The target is a DUF1573 domain-containing protein from Lacibacter.

Target sequence: MKQFMIAFVALFVFTAVNAQTKKPADLVKFTSETVDLGKAKLNSPVTATFTFTNNSKEDVVIETVTPGCGCTKSDYTKEPIKPGKTGTITATYNAATPGKFSKQVRVKLLGIDQEQVLTILGNVEQ

Starting minibinder sequence: SEEELEREIKEMQRDIKRQLNYLFDLLEKGTEEGRRLIRMNLIIVREEIEELKRAVAKSPRLKKKYKIKVDDLAENMEYLANQ

Modelled complex:
């Protein structure tokens, strides 16, 4: 009985090591992580679409997408993305501030501690 | 007065936007001197954004009204700082 308990505890410790080293790039490949939208019109929201392929052998789930600013809204594929299939994230900037900009969204994949950063570039002209 | 404060806030935003546009132009050129100038000027821009945050914080109404625009400017600055 005591040896079974010791072996059972050791098995729980064994599984933690590999999960801490995974990154988004280990599972998915984005077509681009930065989109330059060019010229945007003041107060006319602009949208960038980011697409990735699931290059892993397991389902990929987008847990959340967090914009860096309330000036940006995002949406994303809610369904699990099967091996070999694609997922999408959109980011819409309100374009309410004139001038050059960089806006970001952070993508959290389920089970992956490191976030993927996606960037929108452009210039709001008056 | 709150009207005077709001005028000051708008001017601070305008000045910060102008400086950030200059730094984006330097980044686009892609020179080593341009990157050095970006790093030097970001020290100033970061302090100006903190001053803007302090100014809007003097009025609960102005803090709410300008929160998104202040955050927008700060995100642009942080992008430049990471290049």
């Amino acid at each position: 009985m005591k040896q079974f308990m010791i072996a059972f505890v050791a098995l729980f410790v064994f599984t933690a090591v590999n999960a801490q080293t995974k990154k988004p790039a280990d599972l998915v490949k984005f077509t681009s992580e930065t989109v330059d939208l060019g010229k945007a019109k003041l107060n006319s929201p602009v949208t960038a679409t980011f697409t990735f392929t699931n290059n892993s052998k397991e389902d990929v789930v987008i847990e959340t997408v967090t914009p860096g600013c309330g000036c940006t809204k995002s949406d994303y594929t809610k369904e699990p993305i099967k091996p070999g299939k694609t997922g999408t994230i959109t980011a819409t900037y309100n374009a309410a501030t004139p001038g050059k900009f960089s806006k970001q969204v952070r993508v959290k994949l389920l089970g992956i501690d490191q976030e993927q950063v996606l960037t929108i570039l452009g210039n709001v002209e008056q | 007065s709150e009207e005077e404060l709001e005028r000051e806030i708008k001017e601070m935003q305008r000045d910060i936007k102008r400086q950030l546009n200059y730094l984006f132009d330097l980044l686009e050129k892609g020179t080593e001197e341009g990157r050095r100038l970006i790093r030097m000027n970001l020290i100033i821009v970061r302090e100006e954004i903190e001053e803007l945050k302090r100014a809007v914080a003097k009025s609960p109404r102005l803090k709410k009204k300008y929160k998104i625009k202040v955050d927008d400017l700060a995100e642009n600055m942080e992008y430049l700082a990471n290049q």

Every statement about binding here rests on a prediction, with structures and outcomes alike computed rather than measured.

The first step changes binder lysine 67 to alanine, which is predicted to make the binder stickier toward the target. Neither side chain keeps a steady contact with the target from this position in helix 3, so the contacts do not explain the gain. Alanine generally favors helices and may help this one hold its shape. Ala67 enters the working design, the best so far and the base for the next substitution.

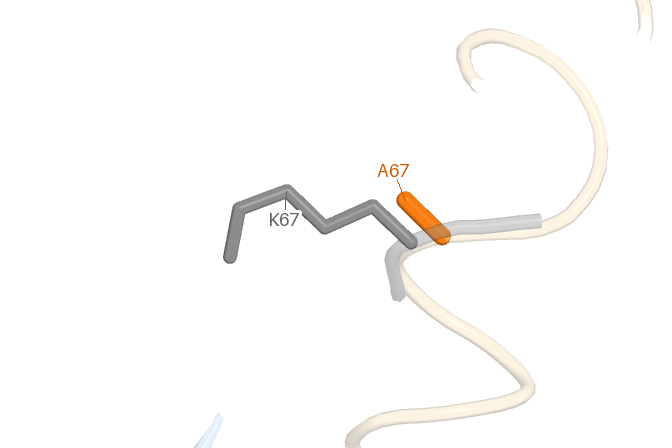
Binder lysine 67 to alanine, with the old side chain gray and the new one orange; target residues, blue in close-ups, are too distant to appear here. Each close-up shows one of several predicted models, with close polar atoms joined by dashes; the text goes by what most predictions agree on, which may be fewer bonds.

With binder glutamate 75 changed to asparagine, the predicted grip on the target loosens sharply. Glu75, in helix 3, rests against target Gly68 and Lys103, forms a salt bridge with that lysine and hydrogen bonds to the backbone of target Gln104. The variant cannot be placed reliably on the target, probably because the shorter, neutral asparagine lacks the reach and charge for these interactions. Glu75 stays.

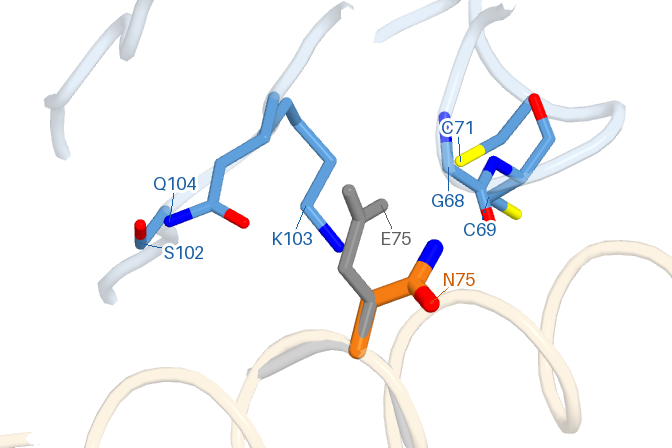
Binder glutamate 75 to asparagine, overlaid on the earlier pose near target Gly68, Lys103 and Gln104.

For the binder carrying lysine 17 to glutamine, the modelled association is favored over that of the working design. Lys17, in helix 1, lies against target Thr97. Gln17 keeps that contact, adds one with target Gly99 and hydrogen bonds to the backbone of target Lys100. A neutral amide can both donate and accept hydrogen bonds, which seems to suit this stretch where a target loop runs into a strand. Gln17 is carried forward.

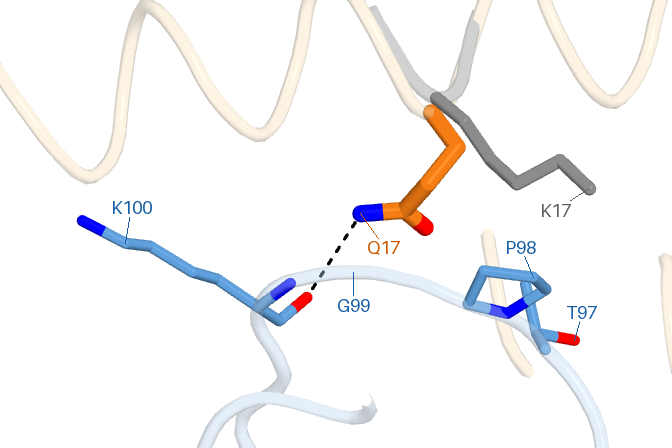
Binder lysine 17 to glutamine, beside target Thr97, Pro98, Gly99 and Lys100.

The next step pairs binder aspartate 72 to methionine with asparagine 76 to glutamate, a form predicted to perform far worse than the working design. In helix 3, Asp72 touches target Cys71 and Tyr93, hydrogen bonds to the tyrosine, and holds target Lys103 through a salt bridge and a backbone hydrogen bond. A turn along, binder Asn76 meets target Phe101 and hydrogen bonds to Lys103 and the Ser102 backbone. No dependable bound arrangement emerges, which suggests that this polar network is disrupted, though either substitution could be responsible. Both are dropped.

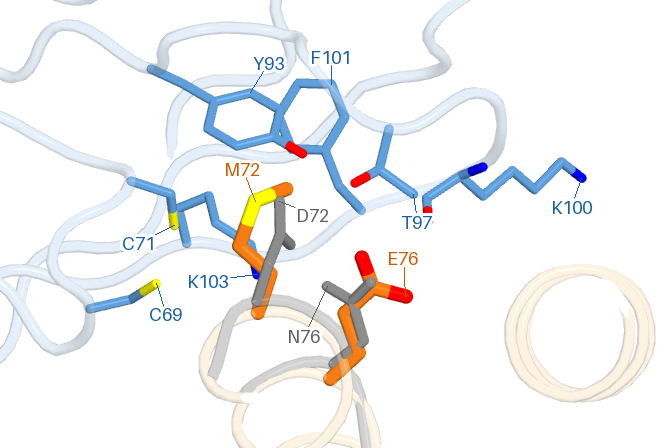
Binder aspartate 72 to methionine and asparagine 76 to glutamate, overlaid on the earlier pose near target Tyr93, Phe101 and Lys103.

Compared with the working design, binder aspartate 72 to valine alone gives much weaker predicted binding. The binder's placement is again uncertain, even with Asn76 intact. Valine's side chain can neither pair with target Lys103 nor hydrogen bond to target Tyr93. Methionine shares those limits, so the position appears to need more than hydrophobic packing. Asp72 is retained.

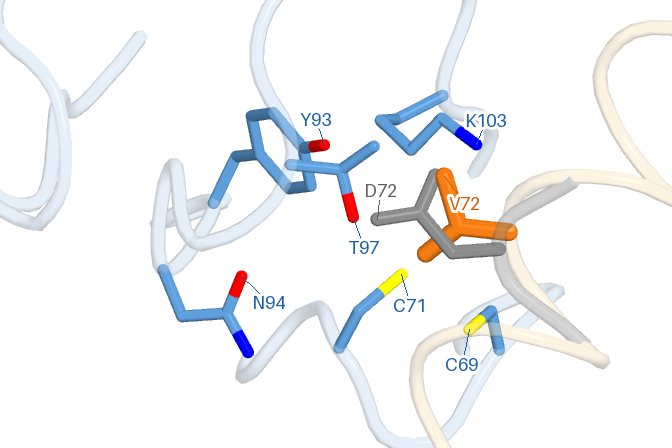
Binder aspartate 72 to valine, set on the earlier pose beside target Cys71, Tyr93 and Lys103.

Changing binder glutamine 17 to methionine and tyrosine 79 to alanine is expected to leave the binder far less sticky. Methionine lacks the amide that probably links Gln17 to the backbone of target Lys100. Alanine removes the helix 3 ring that lies across target Ser102, Thr119 and Leu121, all in strands. Either loss could explain why the model finds no convincing fit, and neither substitution is kept.

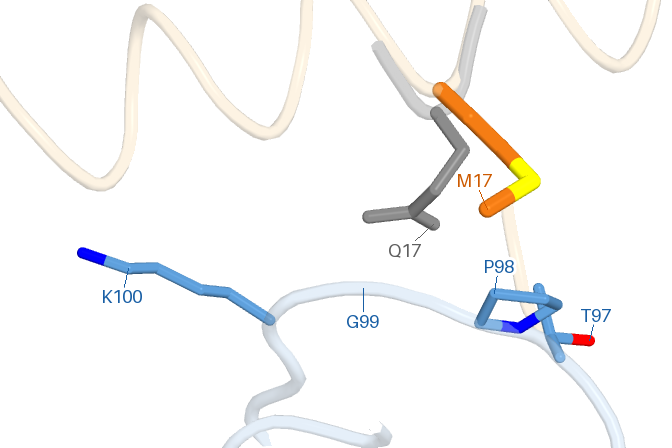
Binder glutamine 17 to methionine, with target Thr97, Gly99 and Lys100.

When binder asparagine 21 goes to glutamate and isoleucine 68 to leucine, the computed grip loosens. In helix 1, Glu21 keeps the hydrogen bond that Asn21 makes to the backbone of target Lys100 and also presses against that residue. In helix 3, Leu68 meets target Gly70 where Ile68 meets Cys71. Binder Lys69 and Asp71 gain contacts with target Thr97 and Cys69 respectively, but binder Gln17 loses its hold on target Gly99 and the Lys100 backbone. That loss may outweigh the additions, although it cannot be assigned to either substitution. The working design is unchanged.

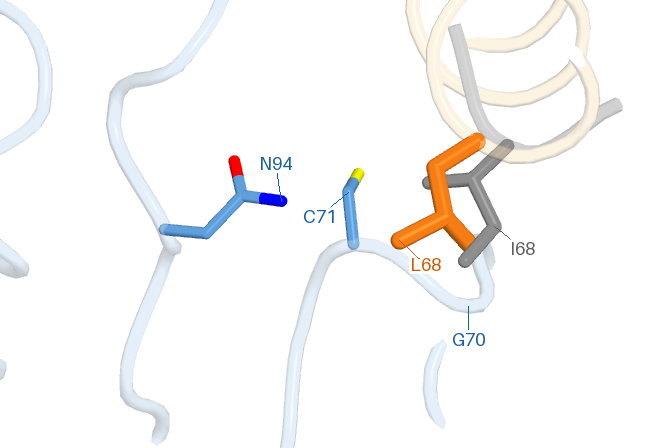
Binder isoleucine 68 to leucine, near target Gly70, Cys71 and Asn94.

For the binder with aspartate 25 to valine and glutamate 28 to glutamine, predicted association is strongly disfavored relative to the working design. The original acids sit a turn apart on helix 1, and each forms a salt bridge with target Lys100. Both replacements are neutral, and the variant has no well-defined position on the target. Lost charge pairing is the likely cause, though this step does not show which acid matters more. Both acids remain.

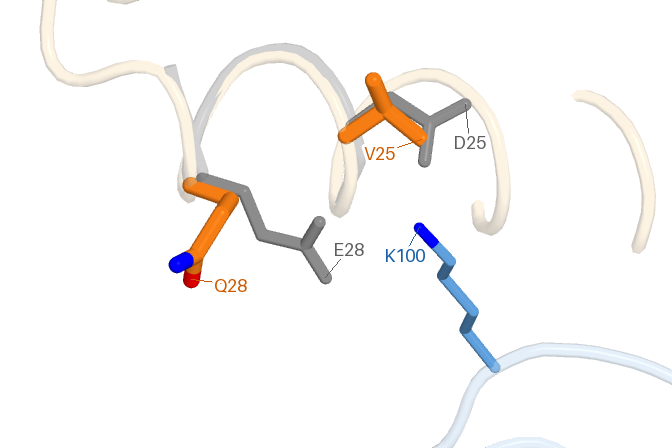
Binder aspartate 25 to valine and glutamate 28 to glutamine, superimposed on the earlier pose by target Lys100.

The form combining binder glutamate 75 to tryptophan with tyrosine 79 to glutamate performs far worse in the prediction than the working design. A bulky ring replaces the acid that pairs with target Lys103, while an acid replaces the ring that covers target Ser102, Thr119 and the hydrophobic Leu121. Both look like chemical mismatches for helix 3, but the complex is too uncertain to show new contacts. Neither is adopted.

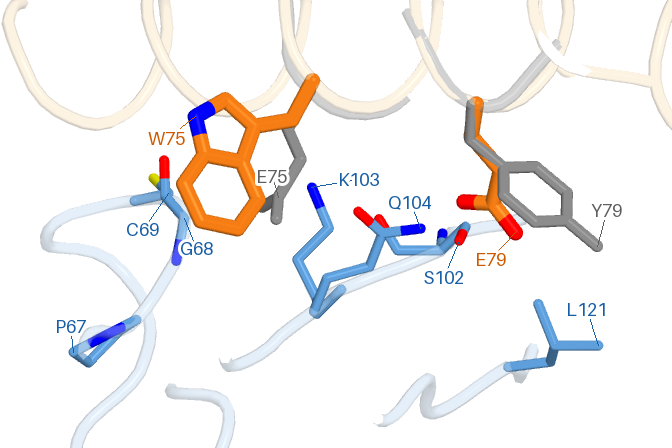
Binder glutamate 75 to tryptophan and tyrosine 79 to glutamate, overlaid on the earlier pose near target Gly68, Ser102, Lys103 and Leu121.

Set against the working design, binder phenylalanine 24 to aspartate is computed to bind much more weakly. From helix 1, Phe24 spreads over target Lys100, Phe101 and Ser102. The aspartate variant finds no reliable docking position, plausibly because a small charged group covers little of this strand and is costly to shield from water. Phe24 stays.

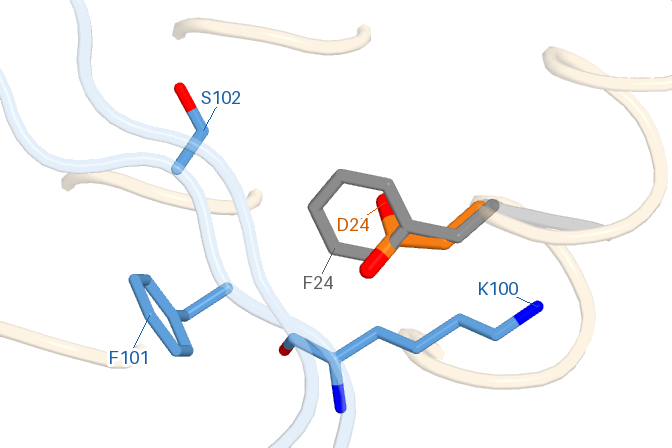
Binder phenylalanine 24 to aspartate, placed on the earlier pose against target Lys100, Phe101 and Ser102.

Taking binder asparagine 76 to tyrosine renders the binder far less sticky in the model. The compact amide of Asn76 fits beside target Phe101 while bonding to target Lys103 and the Ser102 backbone. A large aromatic ring probably crowds that space and cannot reproduce those bonds, although no trustworthy complex is available to confirm it. The working design keeps Asn76.

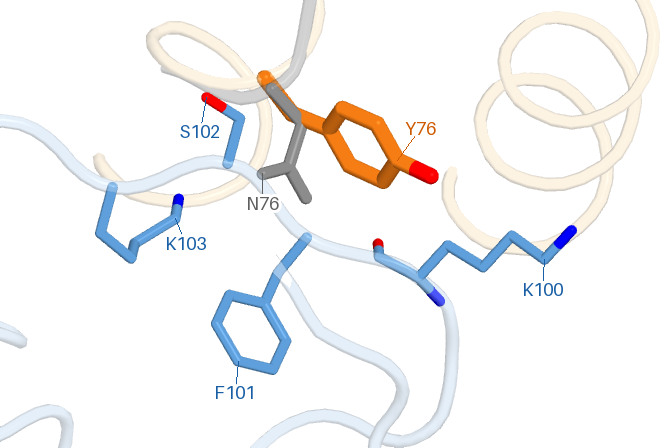
Binder asparagine 76 to tyrosine, overlaid on the earlier pose beside target Phe101, Ser102 and Lys103.

With binder glutamine 13 changed to leucine and methionine 40 to glutamate, the predicted grip tightens. Position 13 is in helix 1 and position 40 in helix 2, and neither engages the target consistently before or after. The contacts therefore offer no explanation. An effect on the binder's fold or overall charge is possible, and neither substitution can take the credit alone. Leu13 and Glu40 both join the working design.

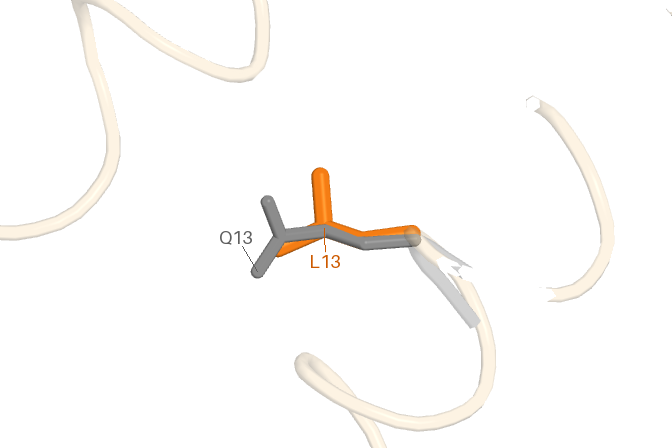
Binder glutamine 13 to leucine, with no target residue near enough to draw.

For the binder carrying aspartate 25 to tyrosine, computed association is heavily disfavored relative to the working design. The salt bridge from Asp25 to target Lys100 disappears, and Tyr25 makes no lasting contact in its place. On helix 3, binder Lys69 picks up target Ala96 while binder Tyr79 loses target Thr119. Since binder Glu28 is still present, it apparently cannot make up for the missing acid. Asp25 is kept.

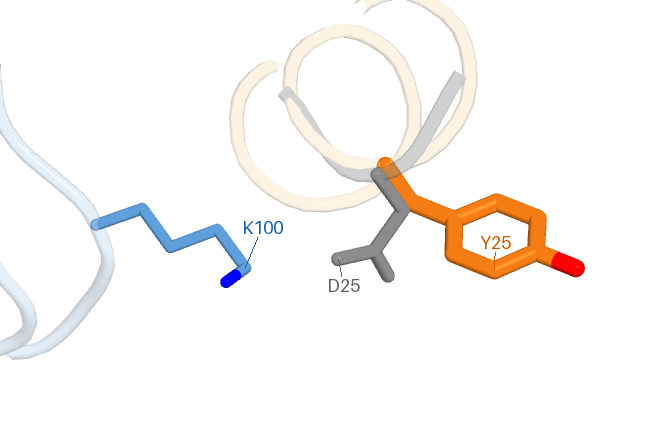
Binder aspartate 25 to tyrosine, next to target Lys100.

The form with binder phenylalanine 24 to methionine and lysine 69 to arginine is predicted to perform worse than the working design. Met24 still lies against target Lys100 and Phe101 but no longer reaches Ser102, and binder Asn76 loses its contact with target Phe101. In helix 3, Lys69 only grazes target Ala96 and Thr97, and Arg69 is just as tentative with these and Pro98. Flexible methionine may be an incomplete substitute for the flat ring, though a cost from the arginine cannot be excluded. Both substitutions are set aside.

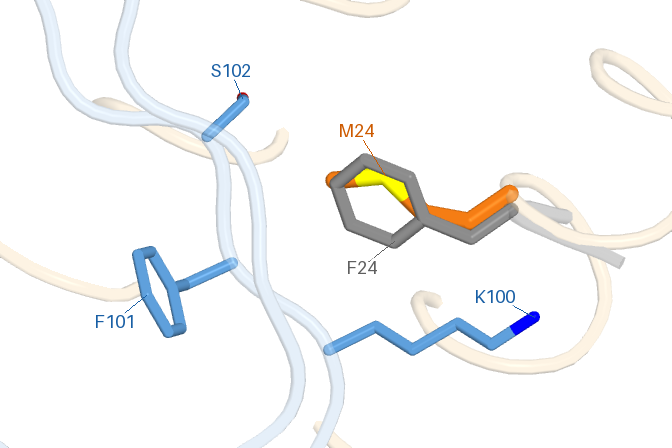
Binder phenylalanine 24 to methionine, with target Lys100, Phe101 and Ser102.

Relative to the working design, binder glutamine 17 to serine with glutamate 75 to arginine gives far weaker modelled binding. Serine is probably too short to match Gln17 at target Thr97, Gly99 and the Lys100 backbone. Arginine puts a positive charge where Glu75 pairs with target Lys103, so repulsion is plausible. The variant's binding mode is unresolved and the effects cannot be separated. Gln17 and Glu75 remain.

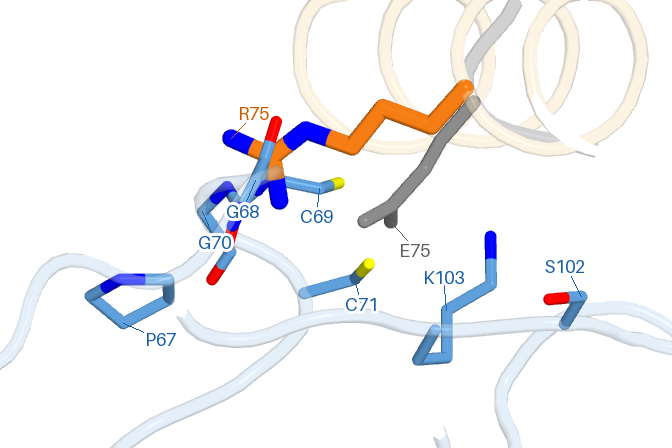
Binder glutamate 75 to arginine, set on the earlier pose near target Gly68, Ser102 and Lys103.

Changing binder lysine 58 to arginine is predicted to leave the binder about as sticky as before. The substitution preserves the positive charge at a helix 2 position where neither residue has a sustained contact with the target. Elsewhere, binder Lys69 settles against target Ala96, to no evident benefit. The working design keeps Lys58.

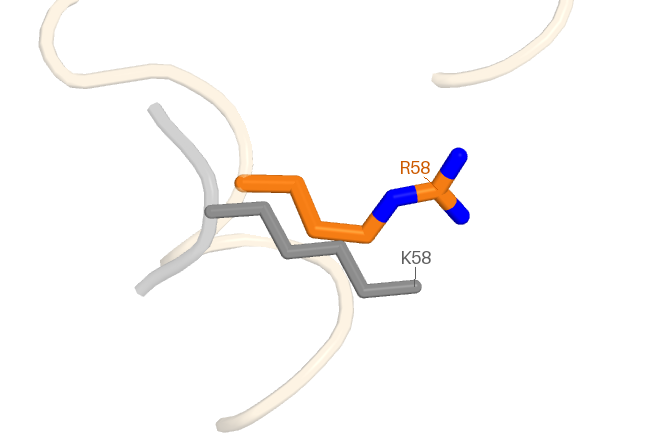
Binder lysine 58 to arginine, with no target residue close enough to show.

With binder asparagine 76 changed to glutamine, the expected grip loosens greatly. Glutamine keeps the amide and adds only a methylene group, yet the model can no longer seat the binder with confidence. The hydrogen bonds from Asn76 to target Lys103 and the Ser102 backbone thus seem to depend on exact reach, a reading that also fits the larger tyrosine and glutamate tried here. Asn76 is retained.

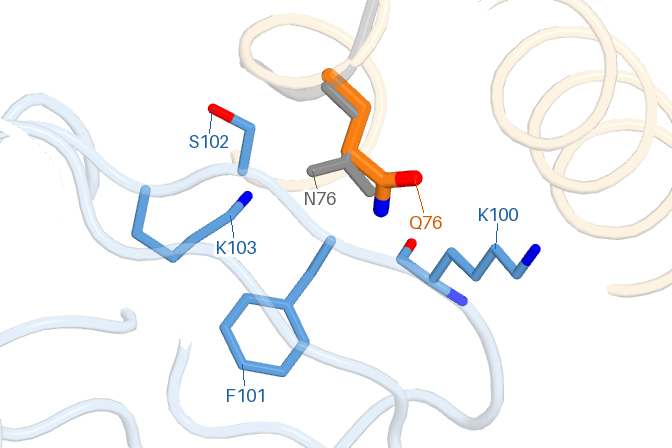
Binder asparagine 76 to glutamine, superimposed on the earlier pose by target Phe101, Ser102 and Lys103.

The best design overall carries lysine 67 to alanine, lysine 17 to glutamine, glutamine 13 to leucine and methionine 40 to glutamate. Its predicted binding is far better than that of the starting design, and its interface is modelled with confidence.

Final sequence: SEEELEREIKEMLRDIQRQLNYLFDLLEKGTEEGRRLIRENLIIVREEIEELKRAVAKSPRLKKKYAIKVDDLAENMEYLANQ

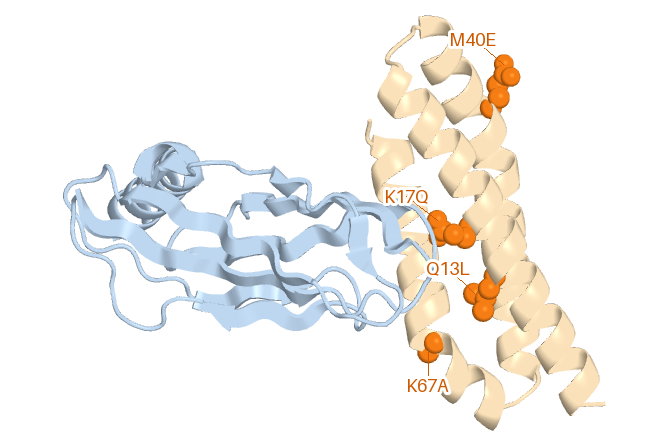
The whole final complex, with the target pale blue, the binder pale orange and the side chains that differ from the start as orange spheres.

The predictions favor a binder that uses helices 1 and 3 to hold the target strand from Lys100 to Gln104, meeting its lysines with acids and its backbone with amides. Binder Asp25 and Glu28 pair with target Lys100, while binder Asp72 and Glu75 pair with target Lys103. In the final design, Asp72 also hydrogen bonds to target Tyr93 and Thr97. Single substitutions support the acids at binder positions 25, 72 and 75, whereas Glu28 is never tested alone. Among the binder's amides, glutamine is preferred to lysine at 17, and asparagine is strongly preferred even to glutamine at 76.

Packing comes from the aromatic ring of binder Phe24 over target Lys100 to Ser102, that of binder Tyr79 over target Ser102, Thr119 and Leu121, and binder Ile68 against target Cys71. The case for Tyr79 and Ile68, as for binder Asn21 at the target Lys100 backbone, is less certain because each is changed only alongside another residue.

The predictions argue against neutralizing or reversing the interface acids, trading the rings for small or charged side chains, and lengthening binder residue 76. They favor leaving that core intact and seeking gains at its edge, as with Gln17, or away from the contact surface, as with Ala67 and the pair Leu13 and Glu40.